# Nanobody substitutions against a nuclear transport factor 2 family protein

The target is a nuclear transport factor 2 family protein from a Myxococcales bacterium.

Target sequence: MPHDSSDLTALLDRVEALEAIEAIKRLKARYWYSCDQKDVEAVRACFADGVVEIDYDGPASTLQHRDELYDVFQELGCKPNIVEVHHGSAPQIERVDETHGTGVWGLVYDLIDTERKTMHRVGGYYHDRYERIDGAWKIRATRFRVVSVVALRYESEGDVKLLLAGNALPAPRQGD

Starting nanobody, numbered sequentially rather than by an antibody scheme: EVQLVESGGGLVQAGGSLRLSCVASGITLDSPFLAWYRQPPGNERDWVATILHVFRLYADSVKGRFTVSRDNAKNTLYLQMNSLEPEDTATYYCWDEAYDIWGQGTLVTVSS

Here is the predicted structure of the unmutated complex.
């Protein structure tokens, strides 16, 4: 009977690993959905308490607390003229141990400003670290790197002006 | 009248620091896309740094040395430049994408 007990333990560990991966996927999806819904408290709750690392393309952008991110979202993301949708895809999620995980995600991100009549599409990748704290998975670190940007102005029906496009940030078009 | 006015440029020795400011009048600098560009003498305008909503993006040549930020209460965009190198010599411009307007620029000269 020792093999039966050992086999059951190994199976349970495999199930728990798969459950952890699924919980991490739901966490990231909830983060994006909360951003899109302008639910700043729900966004904040996706992050671990205390010190977090948020790296949006360089060491100078690292935040020390999730509350710094809360202030940014409150100021910029909560305006009704700012409409955003995060399309996450192609997750590569690994449970490192019972309380740690990592993830790589593709992102296509649309940002529409309905007052200025602009649209940005940003493509890139997240590299995240996750921790399980008090039975819940949280984001401990998130790093995003832009691969592509397209920006348009859509002043009127059928009239679309390309403002910029390229591998990160090409020079903008000179004035007309 | 809508204007962007850059300031804070000057002559600095290599390894030094400068803080550039871009103050808007006639509009509010609350666009989700604000950027710094630079034009080295005799060259085209190059991208330096961007605030895009929550993202802060930097050209590879300035990563770790430059920091972009904004202060909405002062209607001002900033560029903190540290560990300056002679190749950073340029006229620096701010740009508000939503209005497609540029400032007149502020000259930064880094001597060796």
């Amino acid at each position: 009977m020792p093999h039966d007990s050992s086999d059951l333990t190994a199976l349970l560990d495999r199930v728990e690993a798969l459950e952890a991966i699924e919980a991490i996927k739901r966490l990231k999806a909830r983060y994006w959905y909360s951003c899109d819904q302008k639910d700043v408290e729900a966004v904040r709750a996706c992050f671990a308490d205390g010190v977090v690392e948020i790296d949006y393309d360089g060491p100078a952008s690292t935040l020390q607390h999730r509350d710094e991110l809360y202030d940014v979202f409150q100021e910029l993301g909560c305006k009704p003229n700012i409409v955003e949708v995060h399309h996450g895809s192609a997750p590569q999620i690994e449970r490192v141990d019972e309380t740690h995980g990592t993830g790589v995600w593709g992102l296509v991100y649309d940002l529409i400003d309905t007052e200025r009549k602009t649209m940005h599409r940003v493509g890139g990748y997240y590299h995240d670290r996750y921790e399980r704290i008090d039975g819940a998975w949280k984001i401990r670190a998130t790093r995003f790197r832009v691969v592509s940007v397209v920006a348009l102005r859509y002043e009127s029906e059928g009239d679309v002006k390309l403002l910029l496009a390229g591998n990160a940030l090409p020079a903008p078009r000179q004035g007309d | 009248e809508v204007q962007l006015v850059e300031s804070g440029g000057g002559l600095v020795q290599a390894g030094g620091s400068l803080r550039l400011s871009c103050v808007a009048s006639g509009i509010t600098l609350d666009s989700p896309f604000l950027a710094w560009y630079r034009q080295p003498p005799g060259n085209e305008r190059d991208w330096v740094a961007t605030i895009l909503h929550v993202f802060r993006l930097y050209a590879d040549s300035v990563k770790g040395r430059f920091t972009v930020s904004r202060d909405n209460a002062k209607n001002t965009l900033y560029l903190q430049m540290n560990s300056l190198e002679p190749e950073d010599t340029a006229t620096y411009y701010c740009w508000d994408e939503a209005y497609d307007i540029w400032g007149q620029g502020t000259l930064v000269t880094v001597s060796s």

All structures and binding effects described here are computed, not measured.

1. What happens when the nanobody takes D30I and S31R in CDR1 and R56N in CDR2? Predicted binding is about the same, so the starting design remains the incumbent, the best so far. Ile30 gives up the aspartate's salt bridges to target Lys79 and Arg116, while Arg31 reaches target Leu76 and Ile82. Position 56 stays peripheral. The pose shifts, and gains may offset losses.

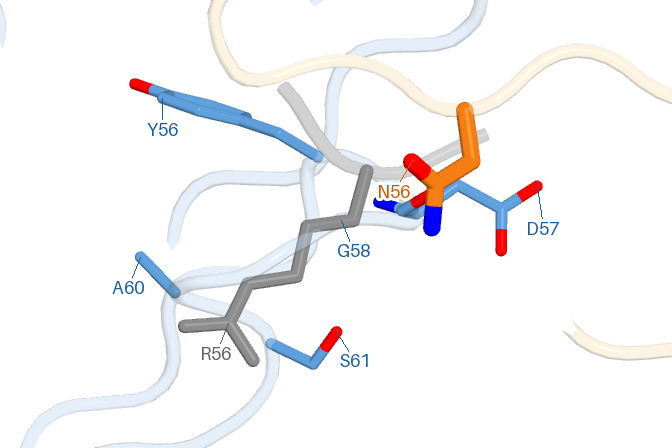
R56N near target Tyr56, Asp57 and Ser61, with the old side chain gray, the new one orange and target residues blue. In every panel, a dashed line is a polar contact in that particular model; some don't hold up in repeat predictions, and the text doesn't count them.

2. How does F55L in CDR2 compare? The calculation shows no real preference, and Phe55 stays. The phenylalanine lies against three target aromatics: Tyr56, Tyr109 and Phe144. Leucine exchanges the Tyr109 contact for target Val146, suggesting that this hydrophobic patch does not require a ring.

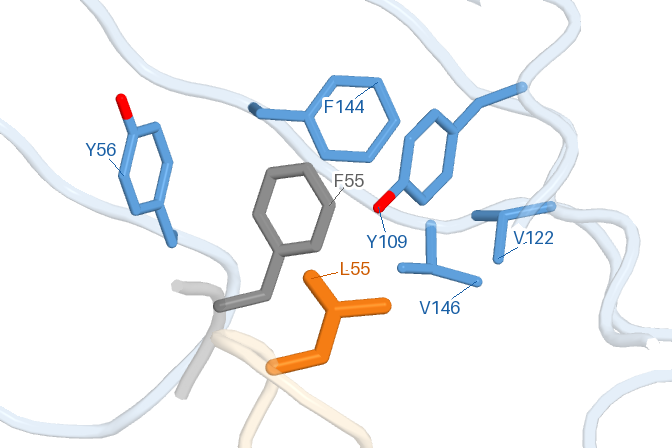
F55L with target Tyr56, Tyr109, Phe144 and Val146.

3. What follows from F55Q and Y58G in CDR2 with A98V in CDR3? This mutant is predicted to bind worse and is dropped. It cannot be docked reliably, so its contacts are unknown. A polar amide may suit the aromatic patch around position 55 poorly, but the other substitutions could also be responsible.

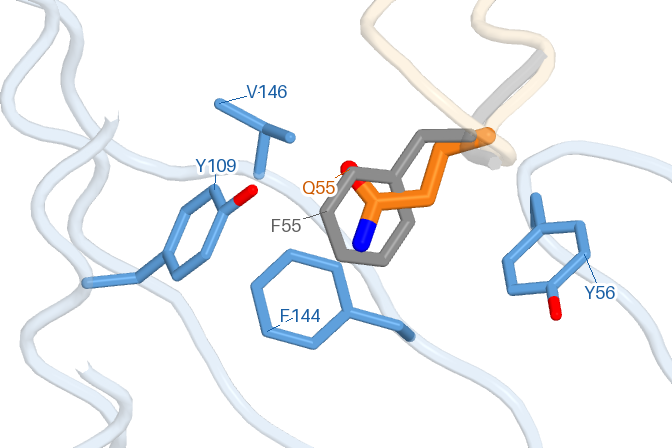
F55Q with target Tyr56, Tyr109 and Phe144.

4. What do D30L, L57G and Y99S, one in each CDR, do together? Predicted affinity hardly moves, and the incumbent stands. Leu30 forfeits the salt bridges, Gly57 loses the leucine's packing against target Asp57 and Val146, and position 99 remains marginal. Those contacts seem dispensable, although new ones elsewhere may compensate.

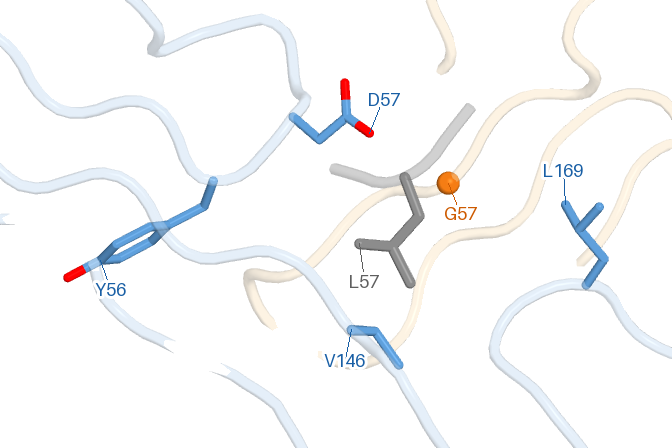
L57G with target Asp57 and Val146.

5. How does a mutant with P32E in CDR1 and L52K and L57W in CDR2 fare? It is disfavored by the calculation and discarded. In the incumbent, Pro32 rests on target Leu111 and Leu52 on target His120. Charges at these packing positions could be costly, as could tryptophan's bulk at 57, but the mutant's placement is too uncertain to tell.

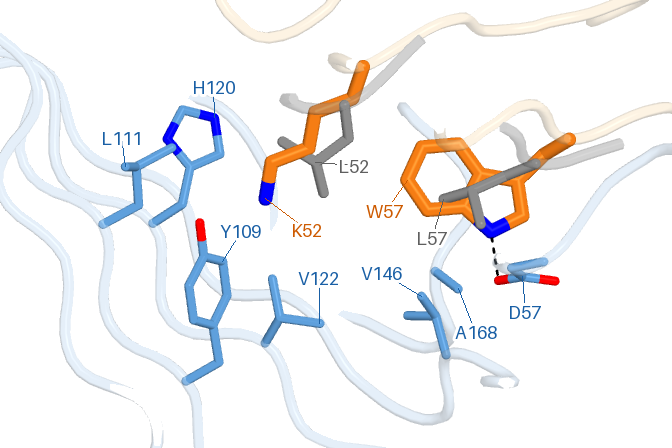
L57W and L52K with target Asp57, His120 and Val146.

6. What is the effect of R56K alone? Predicted binding is essentially unchanged, so Arg56 remains. Where arginine only grazes the target, lysine makes a salt bridge to target Asp57 and a backbone hydrogen bond to target Tyr56. Meanwhile, framework Tyr37 loses its hydrogen bond to target Pro170. An added charge pair need not bring a net gain.

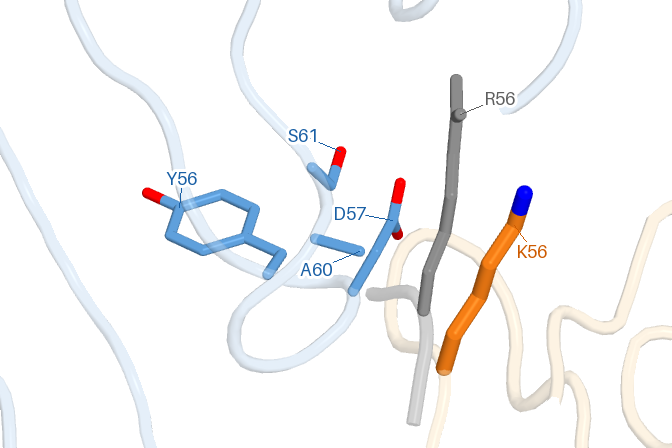
R56K with target Tyr56 and Asp57.

7. What about F55M? It is predicted to bind about as well as the incumbent and is not adopted. Methionine keeps the contacts with target Tyr109 and Phe144 but loses target Tyr56. As with leucine, a sizeable nonpolar side chain appears sufficient.

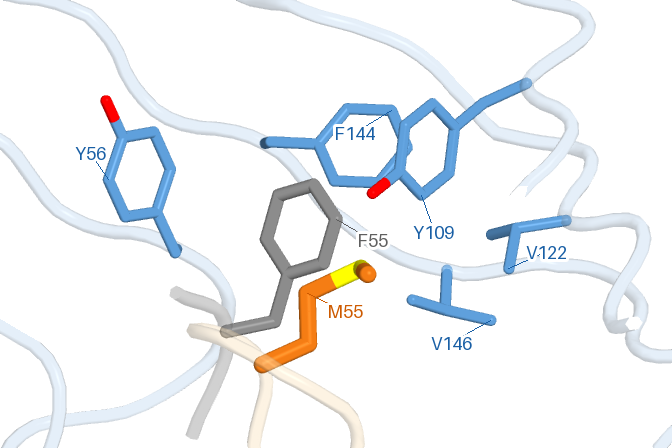
F55M with target Tyr56, Tyr109 and Phe144.

8. Does L57I change anything? Predicted affinity stays level, and Leu57 is retained. Isoleucine still touches target Val146, while the nanobody's Tyr58 takes over the packing against target Asp57. The site seems indifferent to where the side chain branches.

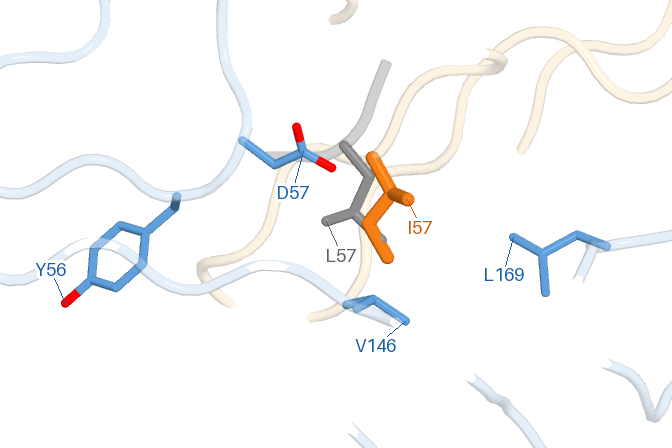
L57I with target Asp57 and Val146.

9. What comes of T50Y in CDR2? This substitution is predicted to strengthen binding, and the mutant becomes the incumbent. Threonine scarcely reaches target Leu169, in a loop near the C terminus, whereas tyrosine packs against it. The larger ring probably fills unused space. The gain comes even though the nanobody's Asn72 loses a hydrogen bond to target Glu75 and its Asp100 a salt bridge to target Lys161.

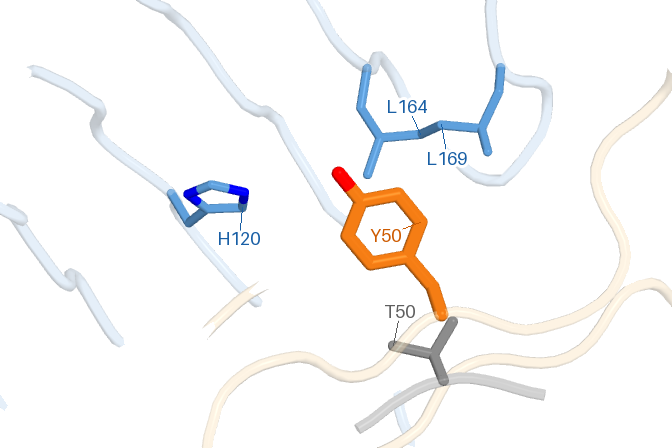
T50Y with target His120, Leu164 and Leu169.

10. With Tyr50 in place, how do L52H, H53L and R56L in CDR2 perform? Predicted binding is weaker, and none is kept. His52 hydrogen-bonds to target His120 but abandons the leucine's contacts with target Val122, Val146 and Val149. Leu53 still meets target Leu76 and Leu111, while Leu56 largely lets go of target Asp57. Lost hydrophobic packing, including that of Phe55 against target Tyr56 and Tyr109, is a plausible cause.

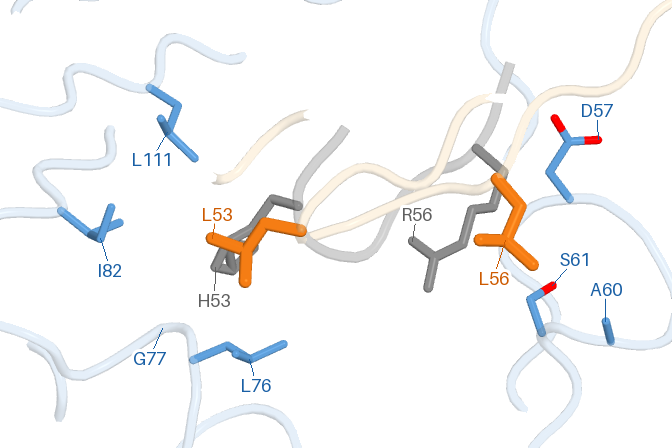
H53L and R56L with target Asp57, Leu76, Gly77 and Leu111.

11. What results from F33L, H53F and A98Y, spread across the three CDRs? Predicted affinity is higher, and all three enter the incumbent. Phe53 keeps the histidine's contacts with target Leu76 and Leu111 and adds Gly77 and Ile82, a nonpolar surface that should suit it. Tyr98 makes the same contacts as alanine. Leu33 withdraws from target Leu111 and His120, while neighboring Pro32 gains target Asp113 and His120 and Ser31 hydrogen-bonds to target Arg116. The smaller residue may let CDR1 settle, though no substitution can be credited separately.

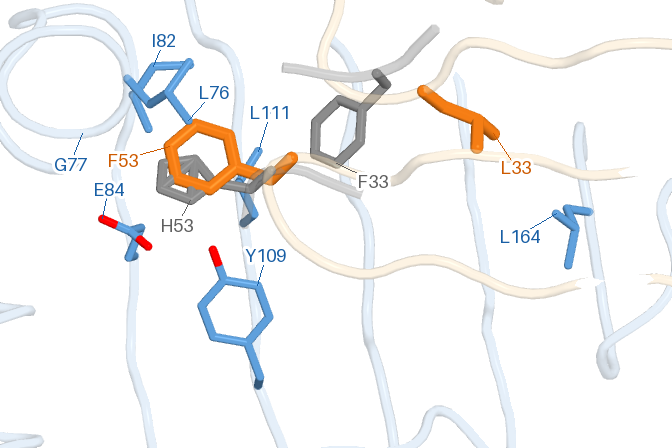
H53F and F33L with target Leu76, Ile82, Leu111 and Leu164.

12. What does F55G do to this incumbent? Predicted binding is far weaker, so Phe55 stays. Glycine cannot reproduce the ring's packing against target Tyr56, Tyr109, Phe144 and Val146, and the nanobody's Tyr37, Trp47 and Tyr50 also lose contacts with the target's C-terminal loop. Since leucine and methionine were tolerated earlier, hydrophobic bulk at 55 appears to anchor the interface.

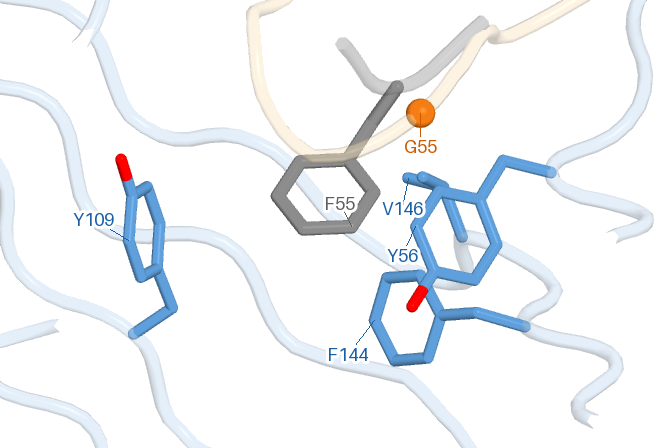
F55G with target Tyr56, Tyr109, Phe144 and Val146.

13. What if T28D in CDR1 accompanies the reversions L33F and Y98A? The mutant is predicted to bind worse and is set aside. Asp28 finds no lasting partner, and Ala98 keeps its packing on target Arg116 but loses a backbone hydrogen bond to target Arg153. Phe33 returns to target His120, and the contacts recently gained by Ser31 and Pro32 disappear. This fits the idea that a ring at 33 crowds CDR1, without proving it.

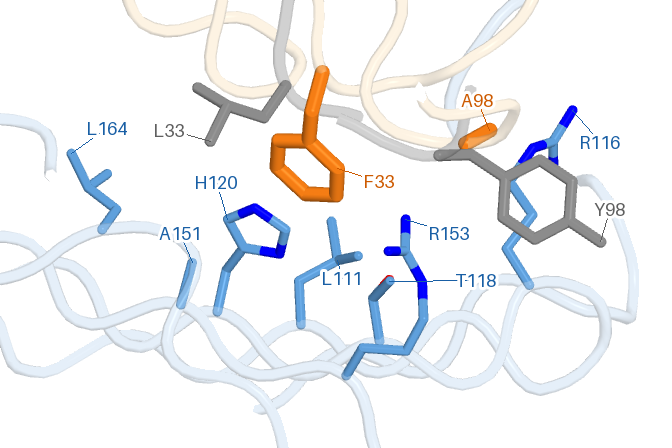
L33F and Y98A with target Arg116, His120 and Arg153.

14. How does the combination of S31G, L52P and F55Y compare? Predicted affinity is lower, leaving the incumbent in place. Gly31 loses the hydrogen bond to target Arg116, and Pro52 gives up the leucine's packing on target His120, Val122 and Val149. Tyr55 leaves the aromatic patch and hydrogen-bonds to target His120, while the nanobody's Glu97 loses its own bond to that histidine. Any of these changes could contribute.

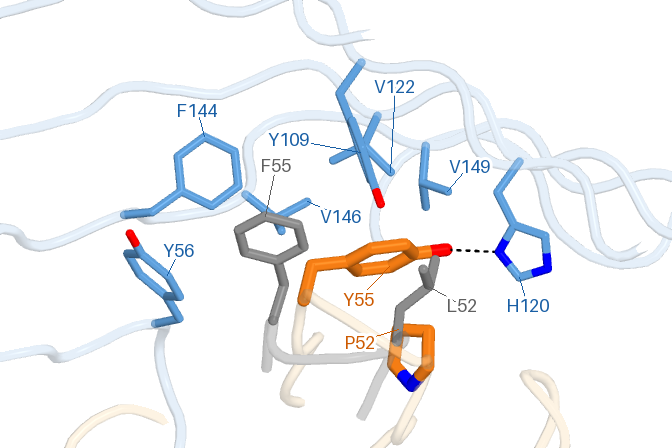
F55Y and L52P with target Tyr109, His120, Val122 and Phe144.

15. What happens with P32L in CDR1 plus Y98A and Y99I in CDR3? The mutant is strongly favored by the calculation and becomes the incumbent. Leu32 keeps the proline's contacts with target Leu111 and His120 and exchanges charged Asp113 for nonpolar Ile82, a better chemical match. Ala98 still touches target Arg116, and Ile99, like the tyrosine, only brushes target Arg153. Elsewhere, Thr28 and Glu97 gain hydrogen bonds to target Arg116 and Thr118, respectively, and Arg56 pairs with target Asp57. Leu32 is a plausible contributor, but its effect is not isolated.

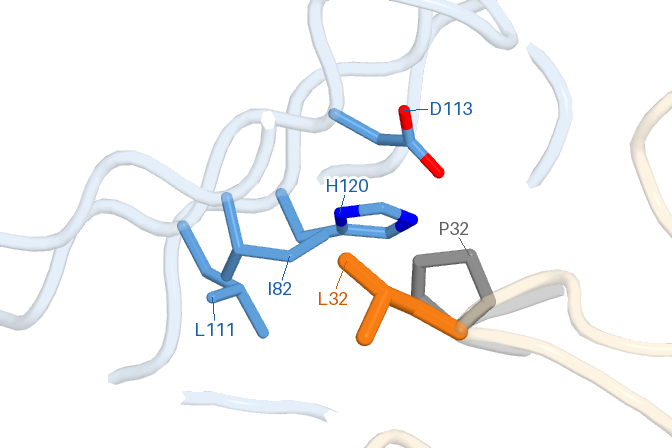
P32L with target Ile82, Leu111, Asp113 and His120.

16. What is the result of F53L in CDR2 with W95L and E97T in CDR3? This mutant is predicted to bind much worse and is not kept. Leu53 still packs on target Leu76 and Leu111, but Leu95 loses the tryptophan's hold on target Leu169. Thr97 lacks the glutamate's hydrogen bonds and packing with target Thr118 and His120. The shorter CDR3 side chains probably fall short of their partners, though the blame cannot be divided among the three substitutions.

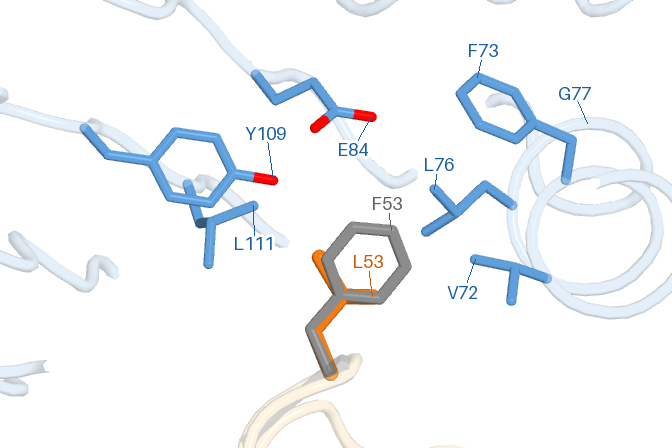
F53L with target Leu76, Gly77, Tyr109 and Leu111.

The best design overall is mutant 15, which carries P32L, F33L, T50Y, H53F and Y99I. It is predicted to bind far better than the start, and its interface is modelled with confidence.

Final sequence: EVQLVESGGGLVQAGGSLRLSCVASGITLDSLLLAWYRQPPGNERDWVAYILFVFRLYADSVKGRFTVSRDNAKNTLYLQMNSLEPEDTATYYCWDEAIDIWGQGTLVTVSS

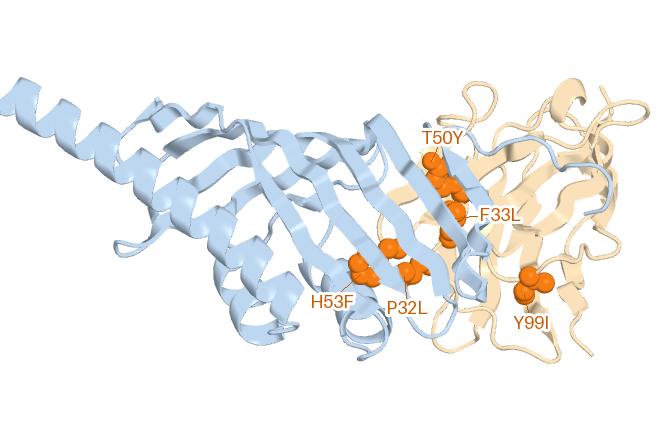
The final complex, with the target pale blue, the nanobody pale orange and side chains that differ from the start as orange spheres.

Against this target, the predictions favor broad hydrophobic packing, and single substitutions give the clearest evidence at two nanobody positions. Position 55 needs a substantial nonpolar side chain, such as phenylalanine, leucine or methionine, against target Tyr109 and Phe144. Position 50 does better with tyrosine than with threonine beside target Leu169.

Combined substitutions suggest, less firmly, Leu32 and Phe53 for the surface around target Leu76, Ile82 and Leu111, with leucine at 33 and 52. They also support keeping Trp95 against target Leu169 and Glu97 hydrogen-bonded to target Thr118 and His120. Framework Tyr37, Trp47 and Trp102 cover the target's C-terminal loop but are untested. Positions 30, 56 and 57 appear more forgiving.

The predictions argue against emptying position 55 and, more tentatively, against putting polar or charged residues at 32, 52 or 55, or shortening side chains 95 and 97. A new hydrogen bond or salt bridge seems a poor trade if it costs hydrophobic packing.